# Substitutions in a nanobody designed against a Shewanella toxin

Target, a toxin from Shewanella: MPHYDLNTVKALAISTLNIVMSRSSRRDRTNLGYEMIDVQACILGLSEDQFHKTYDYEPHPADSYKISYLLNGQEHPDDLYIKFYIGSNQQLILQVLSFHSDR

Starting nanobody, numbered sequentially along the chain: EVQLVESGGGLVQPGGSLRLSCAASGRTSSATFEGWYRQAPGKGRELVAGILPDDDLIGYADSVKGRFTISRDNAKNTLYLQMNSLRPEDTAVYYCAFILVLITGSGRIQVTYWGQGTLVTVSS

The two are predicted to dock like this:
Amino acid sequence: MPHYDLNTVKALAISTLNIVMSRSSRRDRTNLGYEMIDVQACILGLSEDQFHKTYDYEPHPADSYKISYLLNGQEHPDDLYIKFYIGSNQQLILQVLSFHSDR
Amino acid sequence: EVQLVESGGGLVQPGGSLRLSCAASGRTSSATFEGWYRQAPGKGRELVAGILPDDDLIGYADSVKGRFTISRDNAKNTLYLQMNSLRPEDTAVYYCAFILVLITGSGRIQVTYWGQGTLVTVSS
């Protein structure tokens, strides 16, 4: 099961100021054509049945989810790989937003 | 499939109050998030307040905390935003939005449905 409680994750995501993107996830967002409001929507809509796995990183484990998201105005959904952890300042640190060839 | 209709916008003086309504129709039972957003002139759209489906989790943007209250009337399938102590910087088009999960032949798809918006102008 997920390491981080999903309701806690969503409560943090209500403010985009609590969503901090890594360089990798910012590149993913740009490549997808997503705004922060779209990233926020992806997180707010997560469910536990989309959980993939927990990565045992130090000092913070990370949870990953696999979802399909239909960006407004597009014909086809994007298949997303969303990996994150909660940092010490109660910030949601988004490490990955889309699949990578190297993972 | 989901239709959202906002109402209640208008012109109000600073310090005044307005109550926005979002009437939802269609298949809303799969909504995972219901929220109010706003877009001020020349700015991007931002989340102002939101409710997660269990009604136990409500959140607000820092700029509106203590002044705005989001609520839902399940019997009328209507989402409300009570806006008090309004300021000129609250001037924006306000949108309601629902995040839903659609079940398709190929799986589950997350999507956001938007209303058409209602204009709130705070000016003396």

All structures and binding effects described here are predicted by computation, not measured.

## Mutant 1

T32D in CDR1 and G50D in CDR2 are together predicted to impair binding severely. Binder T32 originally grazes target L44 and G45, and binder G50 has no stable contact. The mutant cannot be placed reliably on the target, so contacts cannot explain the loss. The starting nanobody remains the working design.

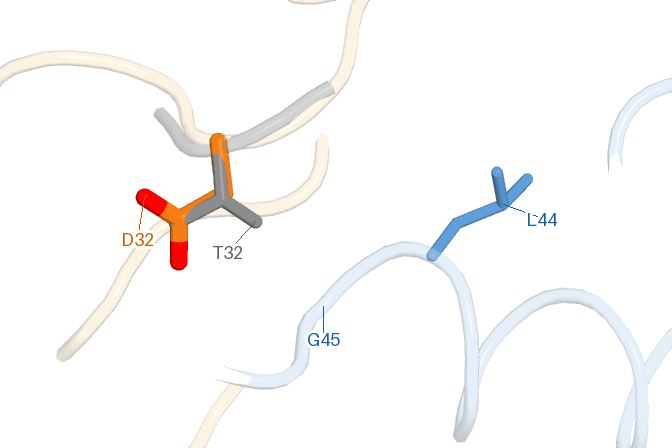
T32D overlaid on the earlier pose near target L44 and G45, with the old side chain gray, the new one orange and target residues blue. Only one of the repeated predictions is pictured each time, with dashes for its possible hydrogen bonds; some don't hold up in repeat predictions, and the text doesn't count them.

## Mutant 2

F33G in CDR1 with L52I in CDR2 comes out far behind in the prediction. Isoleucine still meets target K10, and framework W114 gains contact with target N72, but glycine gives up the packing against target L44. Uncovering that hydrophobic side chain is the likely cost.

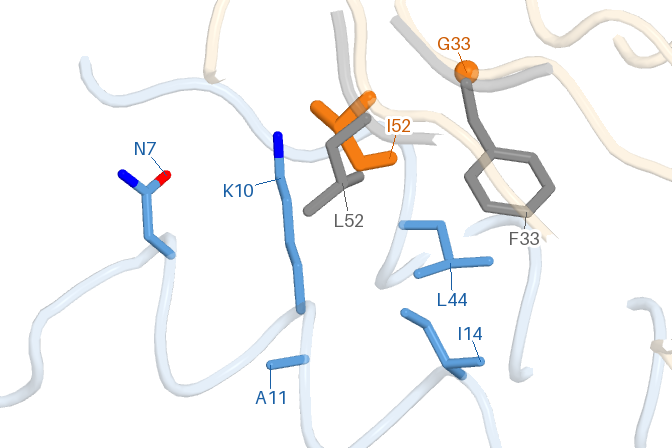
L52I and F33G with target K10, I14 and L44.

## Mutant 3

Combining F33Y with R108E in CDR3 is predicted to be highly damaging. Tyrosine stays against target L44, and framework Y37 gains a hydrogen bond to target Q40. At binder position 108, however, a salt bridge to target D49 gives way to two neighboring negative charges, whose repulsion may contribute.

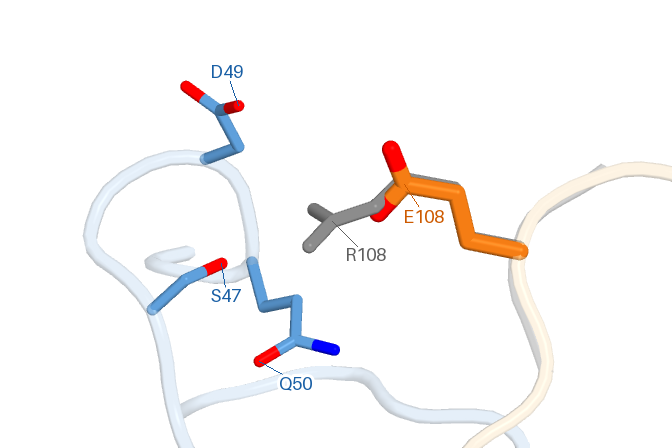
R108E with target S47, D49 and Q50.

## Mutant 4

The L52F and R108I mutant underperforms in silico. The nanobody adopts a different pose: its residue 52 moves from target K10 to A11 and L12, and its residue 108 leaves target D49 for Y4 and I86. This rearrangement makes either substitution hard to judge individually.

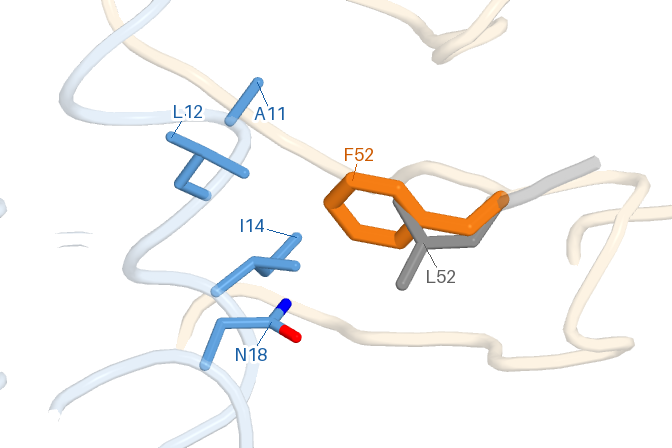
L52F near target A11, L12 and I14, with the old binder overlaid on the new pose.

## Mutant 5

L52F with G107K in CDR3 is predicted to improve binding. Where leucine reaches only target K10, the larger aromatic ring also covers I14 and L44. The new lysine forms a salt bridge with target D79 from a position that had no stable contact. Either gain could contribute, and both substitutions enter the working design.

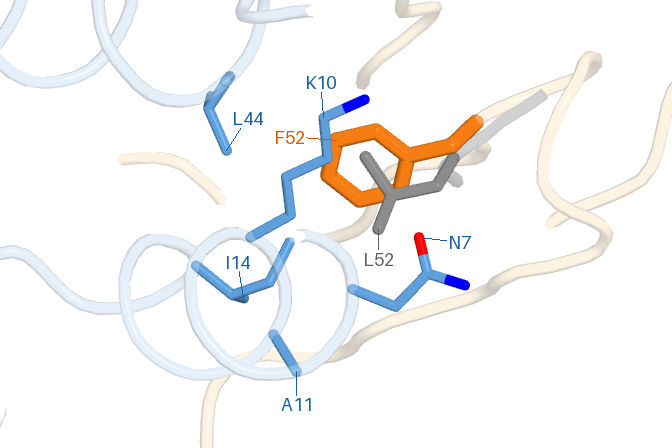
L52F with target K10, I14 and L44.

## Mutant 6

Together, F33V, F52Q and K107H are predicted to weaken binding greatly. Valine maintains contact with target L44, but glutamine retains only target K10, and histidine loses the salt bridge to target D79. The loss of both recently gained interactions probably accounts for the decline.

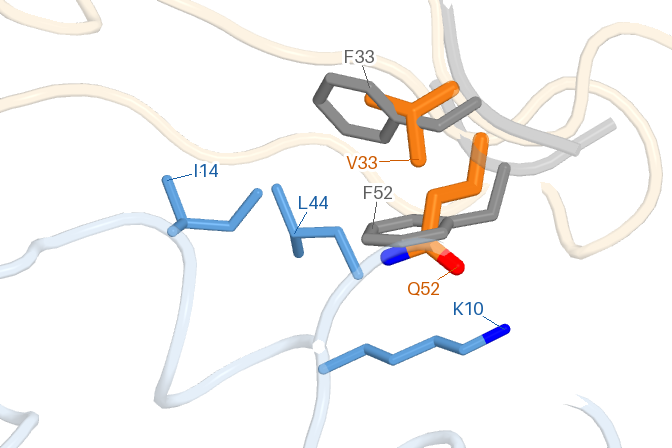
F52Q and F33V with target K10, I14 and L44.

## Mutant 7

F33V, R108S and Q110L are predicted to be tolerated, with little net change. Serine gives up the salt bridge to target D49. Leucine, in CDR3, loses a hydrogen bond to target Q50 but preserves the backbone hydrogen bonds to S68 and L70. Neither lost polar interaction appears essential, and valine seems an adequate partner for target L44. The working design is unchanged.

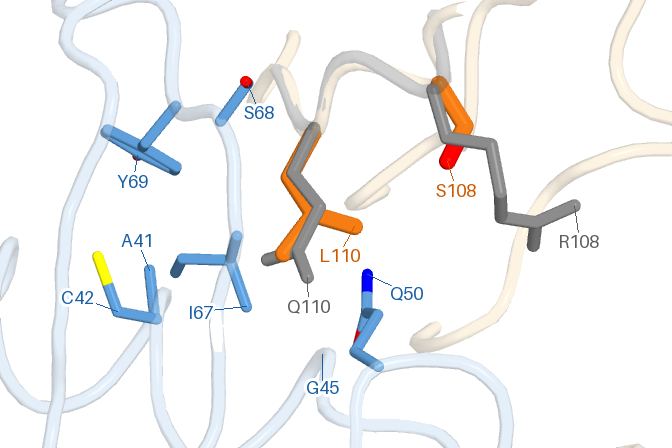
Q110L and R108S with target G45, Q50, S68 and Y69.

## Mutant 8

With F33W, R108K and I109Q, the nanobody falls far behind in the prediction. All three positions keep their partners, and glutamine adds target S68 and L70. Elsewhere, binder D55 loses target N7 and its salt bridge to K10, while binder I99 loses target L44. The bulky tryptophan may displace its neighbors, although its effect is not isolated.

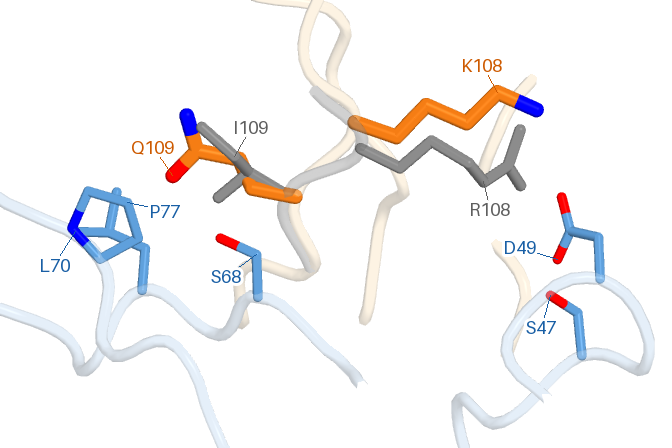
I109Q and R108K with target D49, S68, L70 and P77.

## Mutant 9

The reversion F52L, paired with V111R in CDR3, is predicted to impair binding. Arginine lies against target L70 as valine does, whereas leucine keeps target K10 but no longer reaches I14 or L44. Reduced coverage of this hydrophobic patch is a plausible cause, though arginine may share responsibility.

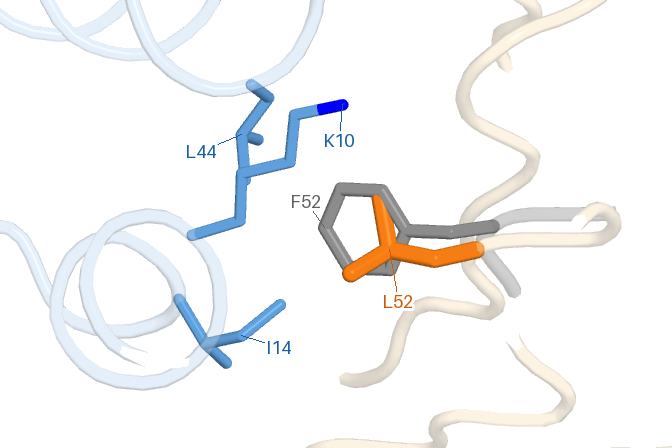
F52L with target K10, I14 and L44.

## Mutant 10

T32I, D55E and I109W leave predicted binding about the same. Isoleucine settles against target G45, glutamate preserves the salt bridge to target K10, and tryptophan extends from target P77 onto S68 and L70. The added contact brings no evident benefit, and none of these substitutions is retained.

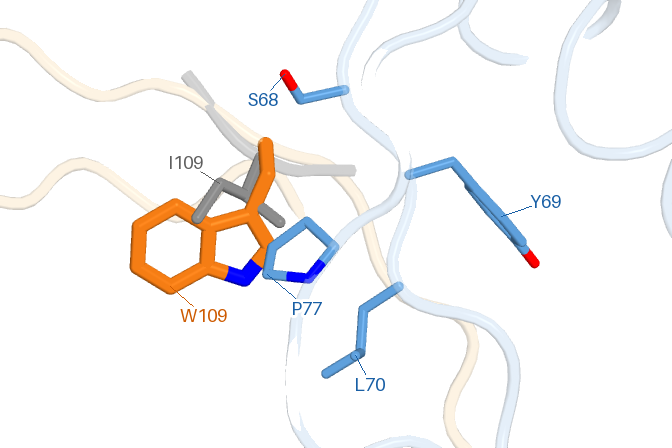
I109W with target S68, L70 and P77.

## Mutant 11

The CDR3 mutant carrying I109V, Q110L and T112L outperforms the working design in silico. Valine touches target S68 as well as P77. Binder L110 keeps the backbone pairing with target S68 and L70 but loses the Q50 hydrogen bond and Y69 packing. Binder L112 trades a hydrogen bond to target Y69 for glancing contact with A41 and Y69.

These contacts do not readily explain the gain, although nonpolar side chains may be less costly to remove from water. All three substitutions join the working design.

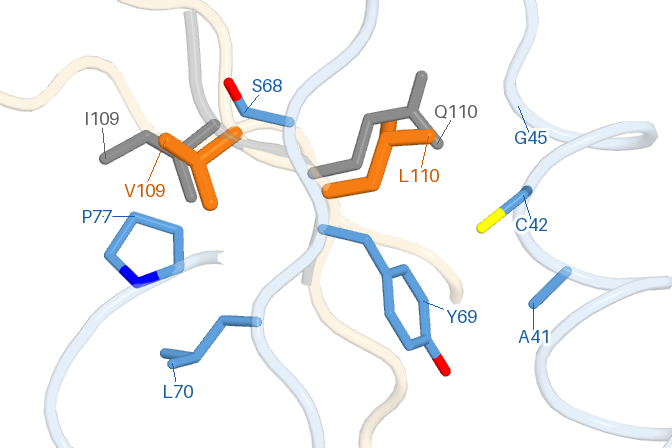
Q110L and I109V with target G45, S68, L70 and P77.

## Mutant 12

F52D with L110I is predicted to weaken binding. Isoleucine preserves the backbone pairing and adds contact with target I67 and Y69. Aspartate, by contrast, loses the ring's contacts with target K10, I14 and L44 and forms no salt bridge to K10. A short, charged side chain seems poorly suited to this largely nonpolar surface.

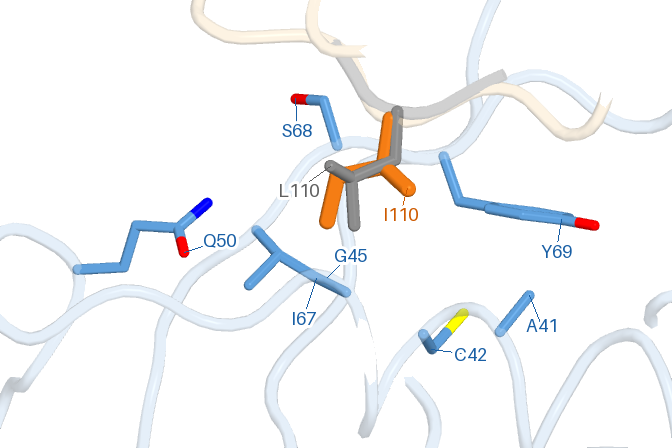
L110I with target G45, I67, S68 and Y69.

## Mutant 13

I58T in CDR2 and V111K come out roughly level with the working design in the prediction. Binder position 58 has no stable contact before or after. Lysine still rests on target L70, presumably through its aliphatic stem, and adds a hydrogen bond to target N72 without apparent advantage. Neither substitution is adopted.

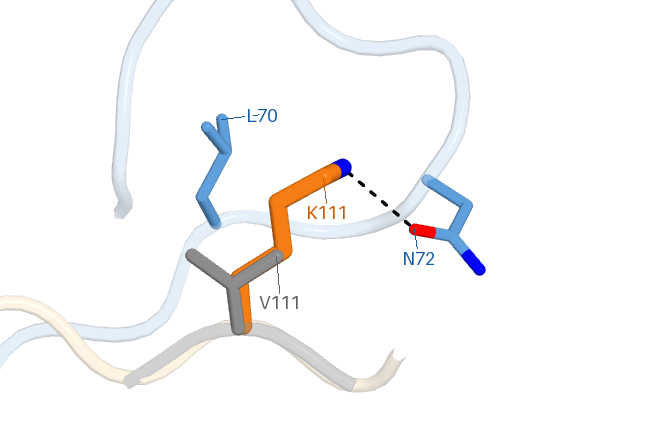
V111K with target L70 and N72.

## Mutant 14

The combination of F33V, I99L and V111K is predicted to be about neutral. Valine and lysine maintain contact with target L44 and L70, respectively, while leucine in CDR3 keeps target A41 but loses L44. Modest changes in packing appear acceptable here, and the working design stays as it is.

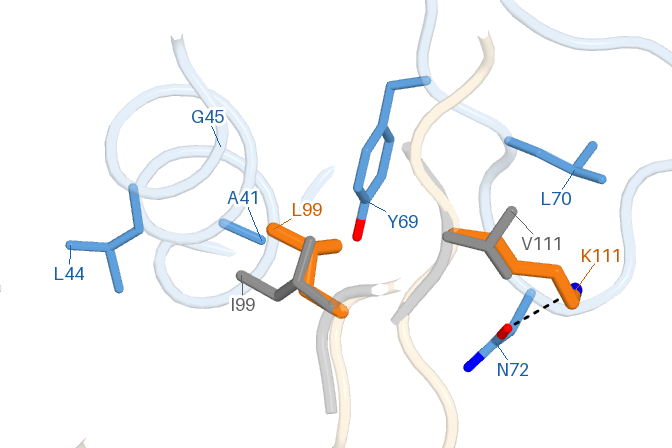
I99L and V111K with target A41, L44 and L70.

## Mutant 15

D55T, I99L and R108S make little difference in silico. Binder residue 55 is already marginal in the working design, and leucine here reaches both target A41 and L44. Binder R108 now hydrogen-bonds to target Q50 and the G45 backbone, and serine forfeits both bonds, suggesting that they add little. The mutant is not carried forward.

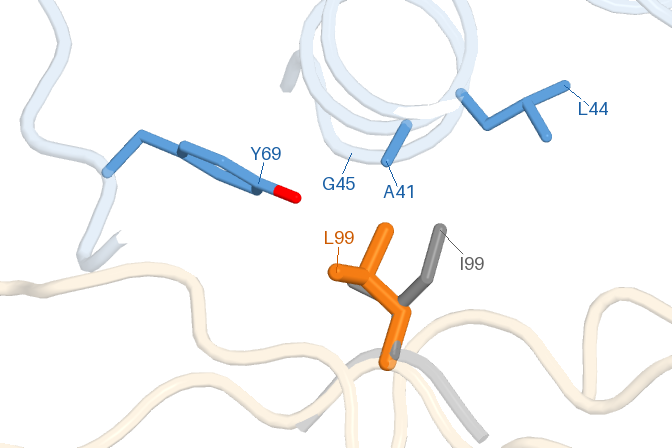
I99L with target A41, L44, G45 and Y69.

## Mutant 16

D55T, L57A and R108V are predicted to be tolerated, without gain. Threonine only brushes target N7, alanine in CDR2 loses contact with it, and valine cannot reproduce the arginine's hydrogen bonds. These interactions appear dispensable, and the working design is kept.

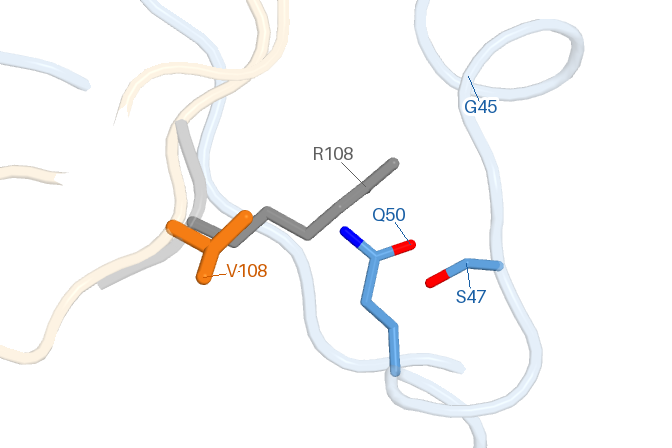
R108V with target G45, S47 and Q50.

## Mutant 17

Pairing R108S with V111K leaves predicted binding essentially unchanged. Serine loses the hydrogen bonds to target G45 and Q50, while lysine keeps target L70 and bonds to N72. Competition from water may limit the value of such polar contacts. Neither substitution is retained.

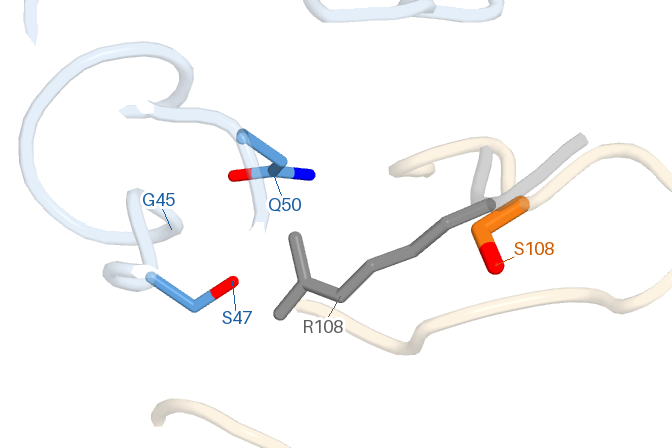
R108S with target G45, S47 and Q50.

## Final design and target preferences

The best design overall is mutant 11, which carries L52F, G107K, I109V, Q110L and T112L. It comes out far ahead of the starting nanobody in the prediction, with a confidently modelled interface.

Final sequence: EVQLVESGGGLVQPGGSLRLSCAASGRTSSATFEGWYRQAPGKGRELVAGIFPDDDLIGYADSVKGRFTISRDNAKNTLYLQMNSLRPEDTAVYYCAFILVLITGSKRVLVLYWGQGTLVTVSS

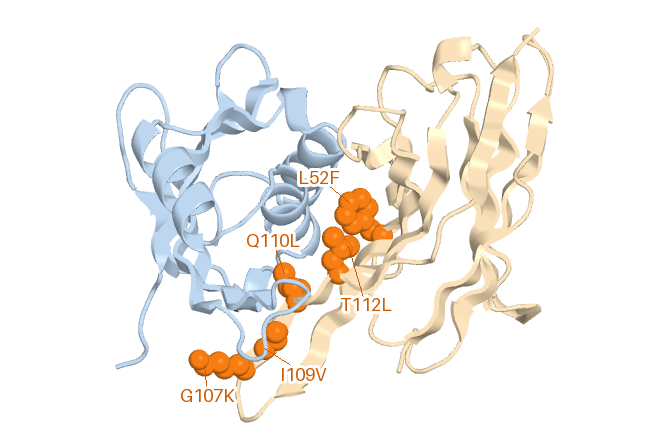
The final complex, with the target pale blue, the binder pale orange and side chains that differ from the start shown as orange spheres.

The predictions favor hydrophobic coverage of the target's helices. Phenylalanine at binder position 52 spans target K10, I14 and L44, and every mutant that replaces it falls behind, although each carries other substitutions. Phenylalanine or valine at binder position 33 and isoleucine or leucine at 99 suit the surface around target L44 and A41. Framework Y37, R45 and W114 surround target I37, and framework L47 meets target I14 and Q40, but these positions are not varied.

Along the target's strand, the predictions favor CDR3 backbone pairing with target S68 and L70, with valine at binder position 109 and leucines at 110 and 112 as a set. They also favor binder K107 opposite target D79, a gain seen together with F52. Binder position 111 accepts valine or lysine against target L70, and binder position 108 tolerates serine or valine.

The predictions disfavor combinations that place glycine or a larger aromatic residue at binder position 33, a smaller or polar residue at 52, aspartates at 32 and 50, or a negative charge at 108 beside target D49.